The target is an ArsR-family transcriptional regulator from Desulfovibrionaceae: MHLMEQLAERLKGLSDPTRLRLLALLDCGELCICDLMEALSLPQSKVSRHMSFLKKSGWVTSHRKGKWVYYTLADPDDQLQVAILTTLREYLPNLAVGAEDHERLKQYLKIKNADSCG

The starting binder is a nanobody: QVQLVESGGGSVQAGGSLRLSCAASGSTSSIRVMGWFRQAPGKEREGVAALLVRIEVPYYADSVKGRFTVSLDNAKNTVYLQMNSLKPEDTALYYCAAGQRFGGGWYAQEYMDYWGQGTQVTVSA

Folding the sequences together gives this model.
């Protein structure tokens, strides 16, 4: 019962196109809010709201590195979460929107080089 | 199942250069990071350089930054470590490693799922 509720909340985290795009980007590496904003072409408020949802539902985590906060995929904590994440990591890069996001991220990271997040 | 094969090690005098290669084969589509570790005699294995292969973002240990360059040849699934201005303290057994996930401590060995056998680099004074 408690576990069924936890699963439901976790799956709600994935039921949004923007949040799926965010997961696909974080599968590439640890990224700050600026990286995600540029890759998605979305304002900070929208990205931040979705990242909070993904954190609460257990899909992403964050940590401070110097003056910046970085996000990564959370380590999954049960077999079901492992299976879901494994499947998403294999599937999402094949979608056209995901490929476009990935290319924007790569281009931004080449220009961004050091101290440009913020 | 991923196999990593290093090559390019050898002996060189201080100030010289070497280029290490690491060819990955097998189920490589799940790899997200490839990098280099080294272990000198009597010391702990330490991270040297790594590359986030999907976005080609490099990371370097402070002791090698500016002297070493990591790069990727996607067509060959091969990562290179160009080592310039070598010093005797760079003498070590160099290991290629690859990981399927990324965390806050990408230099940490626990994030690496696959390891090569190592290639010796010796830098004489």
């Amino acid at each position: 019962m408690h576990l069924m509720e936890q699963l439901a909340e976790r799956l709600k985290g994935l039921s949004d196109p923007t949040r799926l795009r965010l997961l696909a980007l974080l599968d590439c590496g640890e990224l700050c809010i600026c990286d995600l904003m540029e890759a998605l072409s979305l304002p900070q408020s929208k990205v931040s709201r979705h990242m909070s949802f993904l954190k609460k539902s257990g899909w992403v985590t964050s940590h401070r590195k110097g003056k910046w906060v970085y996000y990564t995929l959370a380590d999954p904590d049960d077999q079901l979460q492992v299976a879901i994440l494994t499947t998403l990591r294999e599937y999402l890069p094949n979608l056209a929107v995901g490929a476009e996001d990935h290319e924007r991220l790569k281009q931004y990271l080449k220009i961004k080089n050091a101290d440009s997040c913020g | 199942q991923v196999q990593l094969v290093e090559s390019g090690g050898g002996s060189v005098q201080a100030g010289g250069s070497l280029r290490l290669s690491c060819a990955a084969s097998g189920s490589t589509s799940s790899i997200r990071v490839m990098g280099w570790f080294r272990q000198a005699p009597g010391k702990e294995r330490e991270g040297v350089a790594a590359l986030l292969v999907r976005i080609e973002v490099p990371y370097y240990a402070d002791s090698v930054k500016g002297r070493f360059t990591v790069s990727l040849d996607n067509a060959k699934n091969t990562v290179y470590l160009q080592m310039n201005s070598l010093k005797p303290e760079d003498t070590a057994l160099y290991y290629c490693a690859a990981g399927q996930r990324f965390g806050g401590g990408w230099y940490a060995q626990e994030y690496m799922d696959y390891w090569g056998q190592g290639t010796q680099v010796t830098v004489s004074a």

The site spans the target's Asp27 to Leu31, a nearby strand and loop around Tyr70 to Asp75, and helical surfaces bearing Arg89 and His102 to Leu109. Initially, binder Arg32 and Arg54 form salt bridges with target Asp27, and binder Arg101 pairs with target Asp75. Binder Ile55 rests on target Cys28, Leu105 and Leu109, and binder Phe102 on target Gly29.

All structures and binding effects here are predicted by computation, not measured in a laboratory. Each step edits the running best and is compared with it. Numbering is sequential along each chain, rather than by an antibody scheme.

The first step, p.Ile55Leu/p.Gly103Ser, is predicted to be very harmful. Ile55 in CDR2 lies on a nonpolar target patch, while Gly103 in CDR3 only grazes target Glu30. The variant cannot be placed reliably on the target. Leucine's different branching or the loss of glycine's flexibility could be responsible, and neither edit is kept.

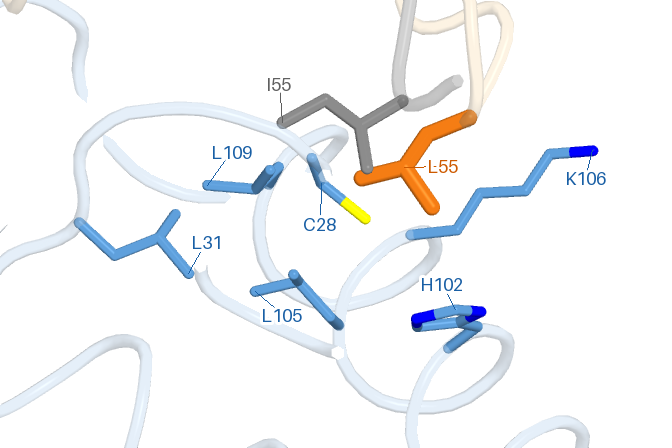
The edit p.Ile55Leu near target Cys28, Leu105 and Leu109, with the old side chain gray, the new one orange and target residues blue. Only one of the repeated predictions is pictured each time, with dashes for its possible hydrogen bonds; the description keeps to bonds found in a majority of the models.

Next, p.Arg32Ser/p.Tyr59Trp gives a large predicted loss. Arg32 in CDR1 engages both the charge and the backbone of target Asp27, whereas Tyr59 in CDR2 skims target Glu30. No dependable binding position emerges, and the pair is dropped. Short, neutral serine cannot supply the salt bridge, a plausible cause, although the bulkier tryptophan may contribute.

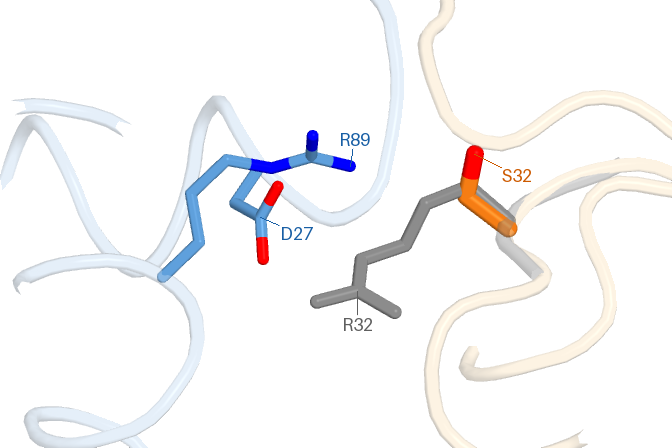
The edit p.Arg32Ser, laid onto the earlier design's pose, with target Asp27 and Arg89.

With p.Ile31Leu/p.Tyr111Pro comes a predicted gain, and both edits enter the running best. Position 31 in CDR1 has no lasting target contact before or after. In CDR3, Tyr111 brushes target Asp75, and proline gives up even that. The contacts do not explain the improvement.

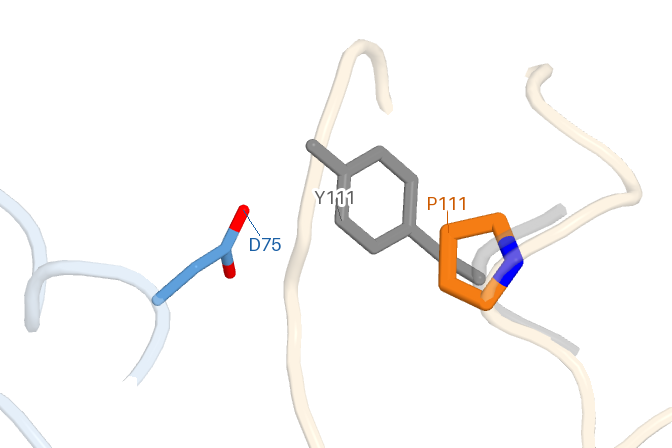
The edit p.Tyr111Pro with target Asp75.

The CDR2 edit p.Arg54Leu is predicted to be harmless. In the running best, Arg54 lies against target Cys28 and hydrogen-bonds through its backbone to target His102. Leucine instead packs against both of these and target Asp27. Neighbors trade contacts too: binder Val57 reaches target Lys106, while binder Glu56 loses its salt bridge to that lysine. The exchanges appear to balance, and arginine stays.

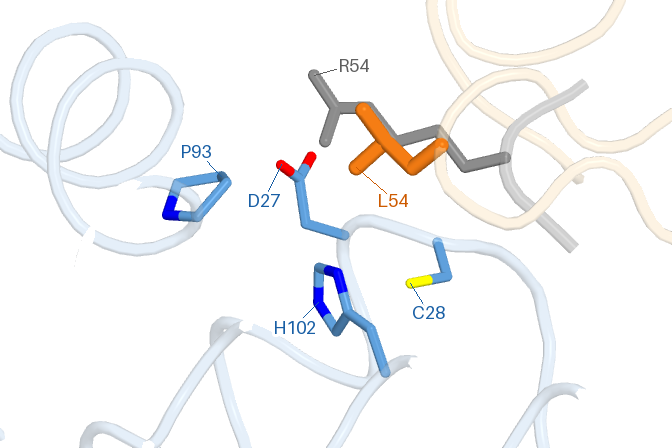
The edit p.Arg54Leu with target Asp27, Cys28 and His102.

A large predicted loss follows p.Ser30Gly/p.Phe102Leu. Ser30 in CDR1 has only a glancing contact with target Arg89, but Phe102 in CDR3 covers target Gly29 and Glu30. The variant's placement becomes uncertain, and it is discarded. Leucine may cover this loop less well than a flat ring does, or glycine may loosen CDR1.

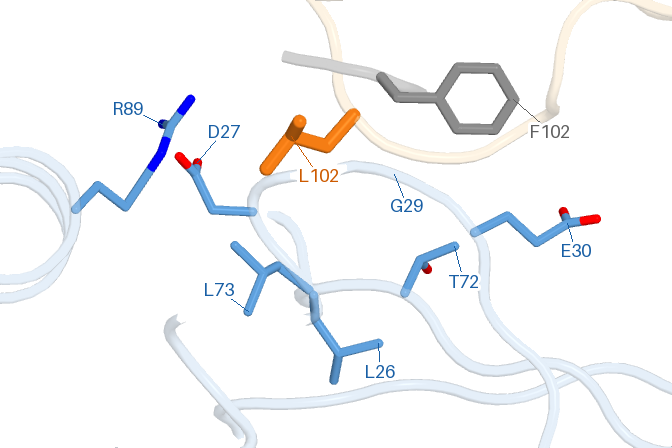
The edit p.Phe102Leu with target Gly29, Glu30 and their neighbors.

The pair p.Leu52Met/p.Gly104Val is predicted to be helpful and is carried forward. In CDR2, Leu52 touches target Gly29, whereas the longer methionine reaches target Cys28 and Leu109. In CDR3, Gly104 has no stable contact, but valine packs on target Tyr70 and makes a backbone hydrogen bond to target Glu30. Binder Ile55 shifts from target Leu109 toward His102 and Lys106, and binder Arg54 swaps its bond to target His102 for one to the backbone of target Arg89. Added nonpolar packing is a likely reason for the gain, though the edits' shares cannot be separated.

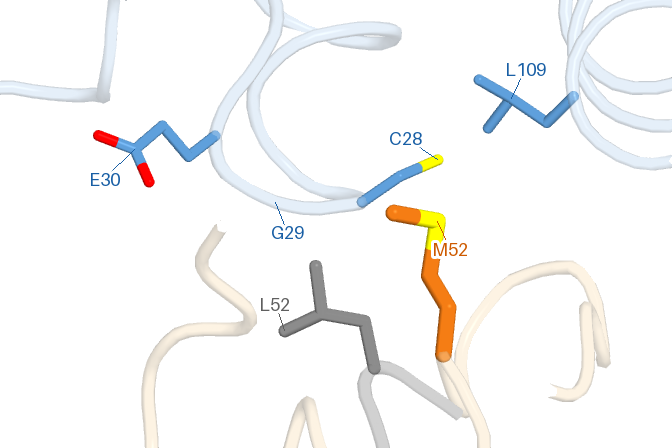
The edit p.Leu52Met with target Cys28, Gly29, Glu30 and Leu109.

For p.Arg54Tyr/p.Glu56Tyr, the prediction is a large loss. Arg54 now bridges to target Asp27, while Glu56, also in CDR2, lightly contacts target Lys106 and Lys110. The variant has no trustworthy placement and is set aside. Since leucine is tolerated at 54, losing arginine's charge is an incomplete explanation. The rings may crowd the site, or removing an acid near the lysines may matter.

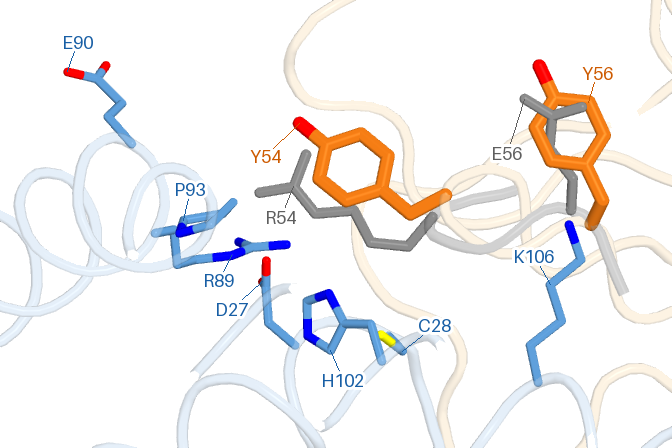
The edits p.Arg54Tyr/p.Glu56Tyr with target Asp27, Cys28, Arg89 and Lys106.

The step p.Arg32Val/p.Phe102Leu is predicted to be strongly harmful. Valine loses Arg32's salt bridge and hydrogen bond to target Asp27 and merely skims target Asp27 to Gly29. Leu102 loses Phe102's backbone-to-backbone hydrogen bond with target Glu30. Binder Arg54 picks up the backbone of target Asp27 but sits near the like charge of target Arg89. Weaker anchoring at either edited position could explain the result, and both edits are dropped.

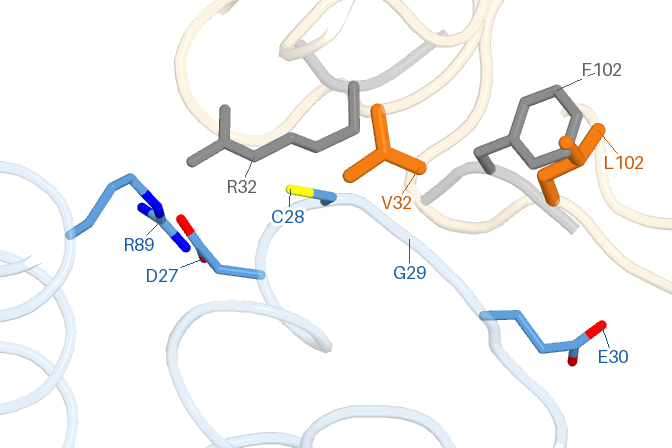
The edits p.Arg32Val/p.Phe102Leu with target Asp27 to Glu30 and Arg89.

In CDR2, p.Met52Thr/p.Glu56Gln brings a large predicted loss and is not retained. The model no longer settles on a binding position. Threonine is probably too short to replace methionine against target Cys28 and Leu109, while glutamine removes the negative charge near target Lys106 and Lys110.

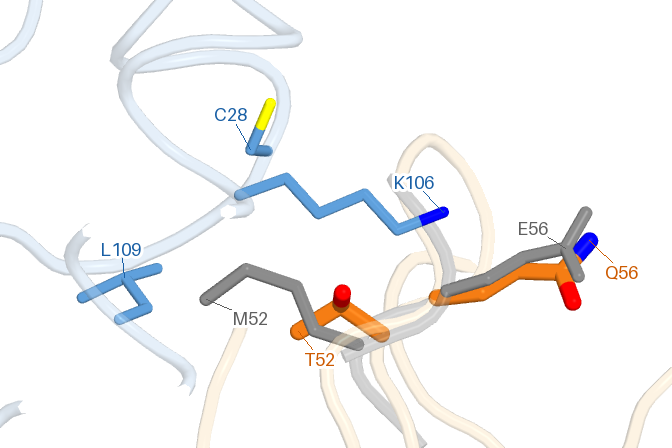
The edits p.Met52Thr/p.Glu56Gln, laid onto the earlier design's pose, with target Cys28, Lys106 and Leu109.

The combination p.Arg32Tyr/p.Val104Arg is predicted to be very harmful. Tyr32 lies along target Asp27 to Gly29 without arginine's salt bridge or hydrogen bond. Arg104 keeps valine's contacts with target Glu30 and Tyr70. Elsewhere, binder Met52 leaves target Cys28, and binder Phe102 loses its bond to target Glu30. This points toward position 32, without isolating it, and the running best stands.

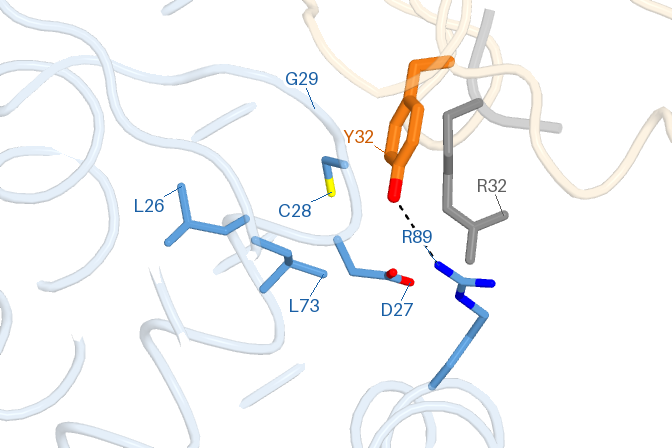
The edit p.Arg32Tyr with target Asp27, Cys28, Gly29 and Arg89.

Alone, p.Gly105Glu yields a predicted gain and joins the running best. Gly105 in CDR3 makes no persistent contact, while glutamate just reaches target Lys65. Attraction between opposite charges may help, as may a less flexible loop, but so light a contact leaves the reason uncertain.

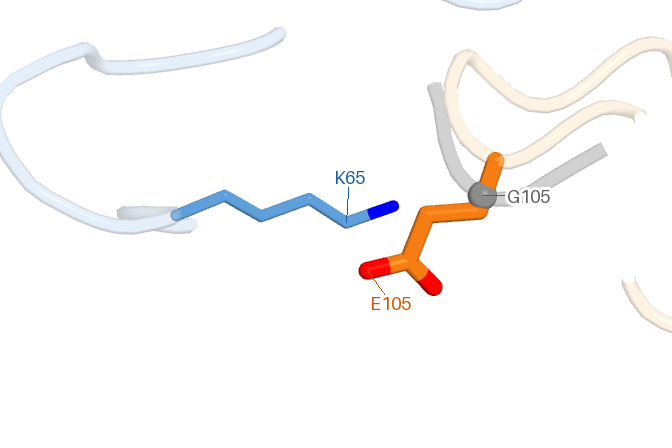
The edit p.Gly105Glu with target Lys65.

The CDR3 pair p.Gln100Glu/p.Val104Ile is predicted to be harmless. Glutamate, like glutamine, only grazes target Arg89. Isoleucine preserves valine's backbone bond to target Glu30 and its packing on target Glu30 and Tyr70. Neither the added charge nor the extra carbon finds a new partner, and the edits are not adopted.

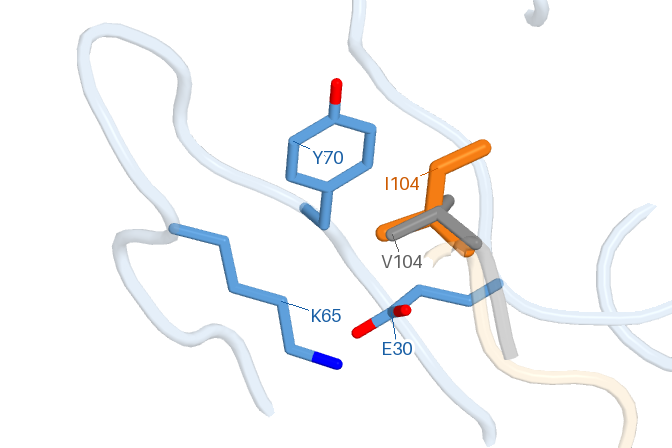
The edit p.Val104Ile with target Glu30, Lys65 and Tyr70.

On the current running best, p.Arg54Leu produces no appreciable predicted change. Leucine gives up the salt bridge to target Asp27 and the bond to the backbone of target Arg89, but packs on target Asp27 and Cys28. Binder Gln100 gains a backbone hydrogen bond to target Arg89, perhaps compensating. Arginine remains.

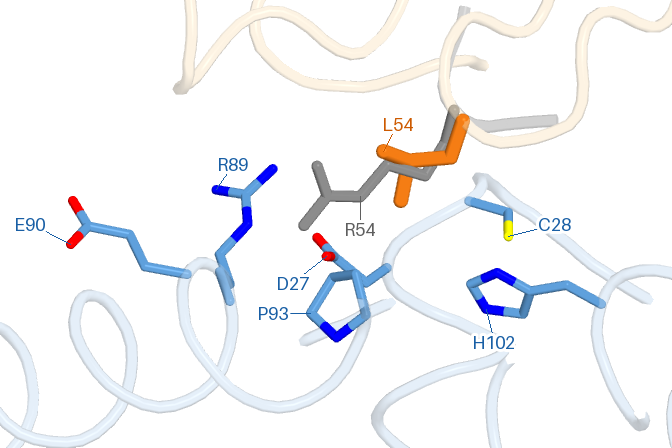
The edit p.Arg54Leu with target Asp27, Cys28 and Arg89.

From p.Val57Pro/p.Gln100Tyr comes a large predicted loss. Val57 in CDR2 rests on target Lys106 and Leu109, while Gln100 is marginal beside target Arg89. The variant lacks a credible placement and is discarded. Proline may distort CDR2, or tyrosine may fit poorly in CDR3.

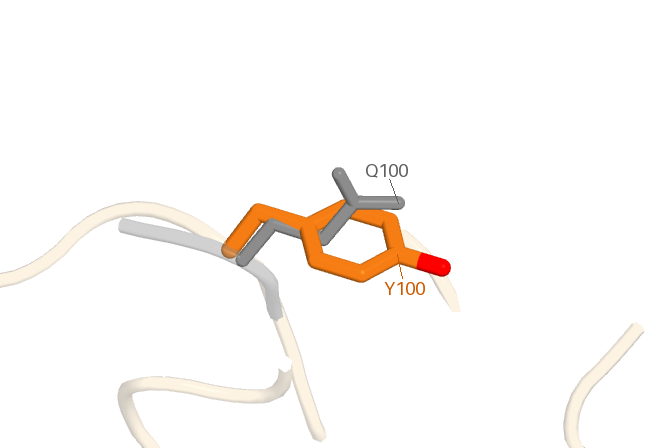
The edit p.Gln100Tyr, laid onto the earlier design's pose, with no target residue close enough to be drawn.

The step p.Arg54Leu/p.Glu105Asp is predicted to be harmless. Leu54 again replaces arginine's polar bonds with packing on target Asp27 and Cys28. Asp105 turns glutamate's light contact with target Lys65 into a salt bridge, but also lies near the negative charge of target Glu30. Attraction and repulsion may cancel, and the running best is unchanged.

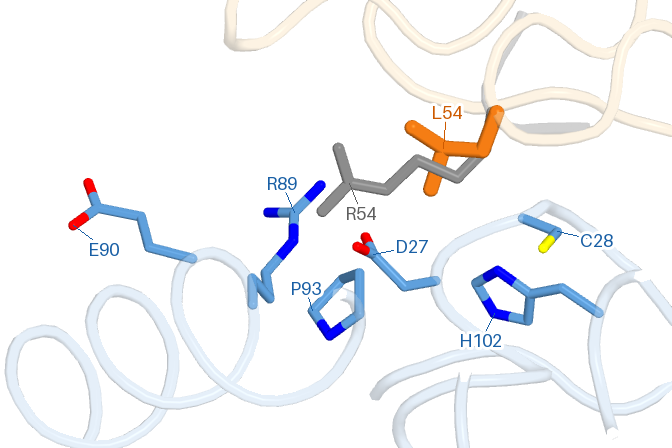
The edit p.Arg54Leu with target Asp27, Cys28 and Arg89.

The pair p.Ile55Ala/p.Phe102Pro is predicted to be severely harmful and is dropped. Ile55 packs on target Cys28, His102, Leu105 and Lys106, and Phe102 bonds backbone to backbone with target Glu30. No reliable binding position survives. Alanine probably leaves a gap, while proline removes the aromatic ring and cannot donate a backbone hydrogen bond.

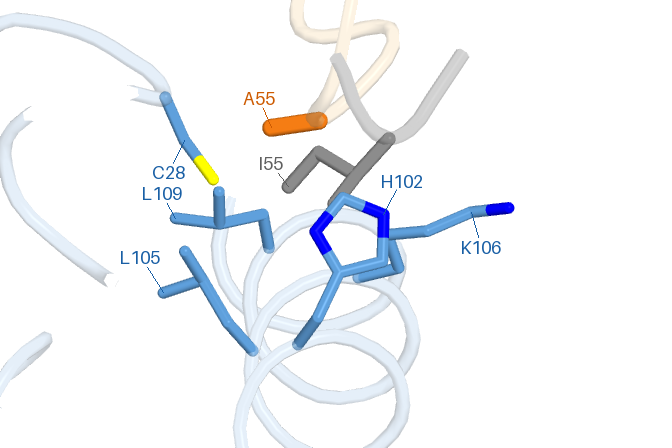
The edit p.Ile55Ala with target Cys28, His102, Leu105, Lys106 and Leu109.

The best design overall carries p.Ile31Leu/p.Leu52Met/p.Gly104Val/p.Gly105Glu/p.Tyr111Pro, with a confidently modelled interface and a large predicted gain over the start: QVQLVESGGGSVQAGGSLRLSCAASGSTSSLRVMGWFRQAPGKEREGVAALMVRIEVPYYADSVKGRFTVSLDNAKNTVYLQMNSLKPEDTALYYCAAGQRFGVEWYAQEPMDYWGQGTQVTVSA

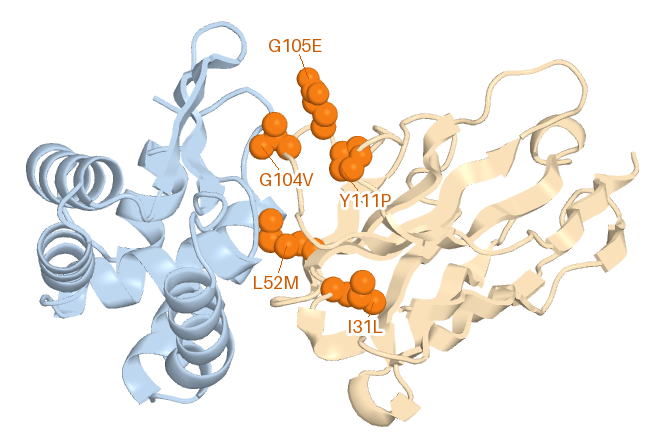
The final complex, with the target pale blue, the binder pale orange and side chains that differ from the start as orange spheres.

For this target, the predictions favor binder Arg32 against target Asp27 and nonpolar CDR2 side chains, Met52, Ile55 and Val57, over the patch around target Cys28, Leu105 and Leu109. In CDR3, they favor Phe102 beside target Glu30, valine or isoleucine at 104 against target Tyr70, and an acid at 105 near target Lys65. Binder Arg101 pairs with target Asp75 in the final model, though its importance is untested. Binder position 54 accepts arginine or leucine. The predictions argue against replacing binder Arg32, Ile55 or Phe102, shortening Met52, neutralizing Glu56, or putting proline at 57, although each of these warnings rests on paired edits.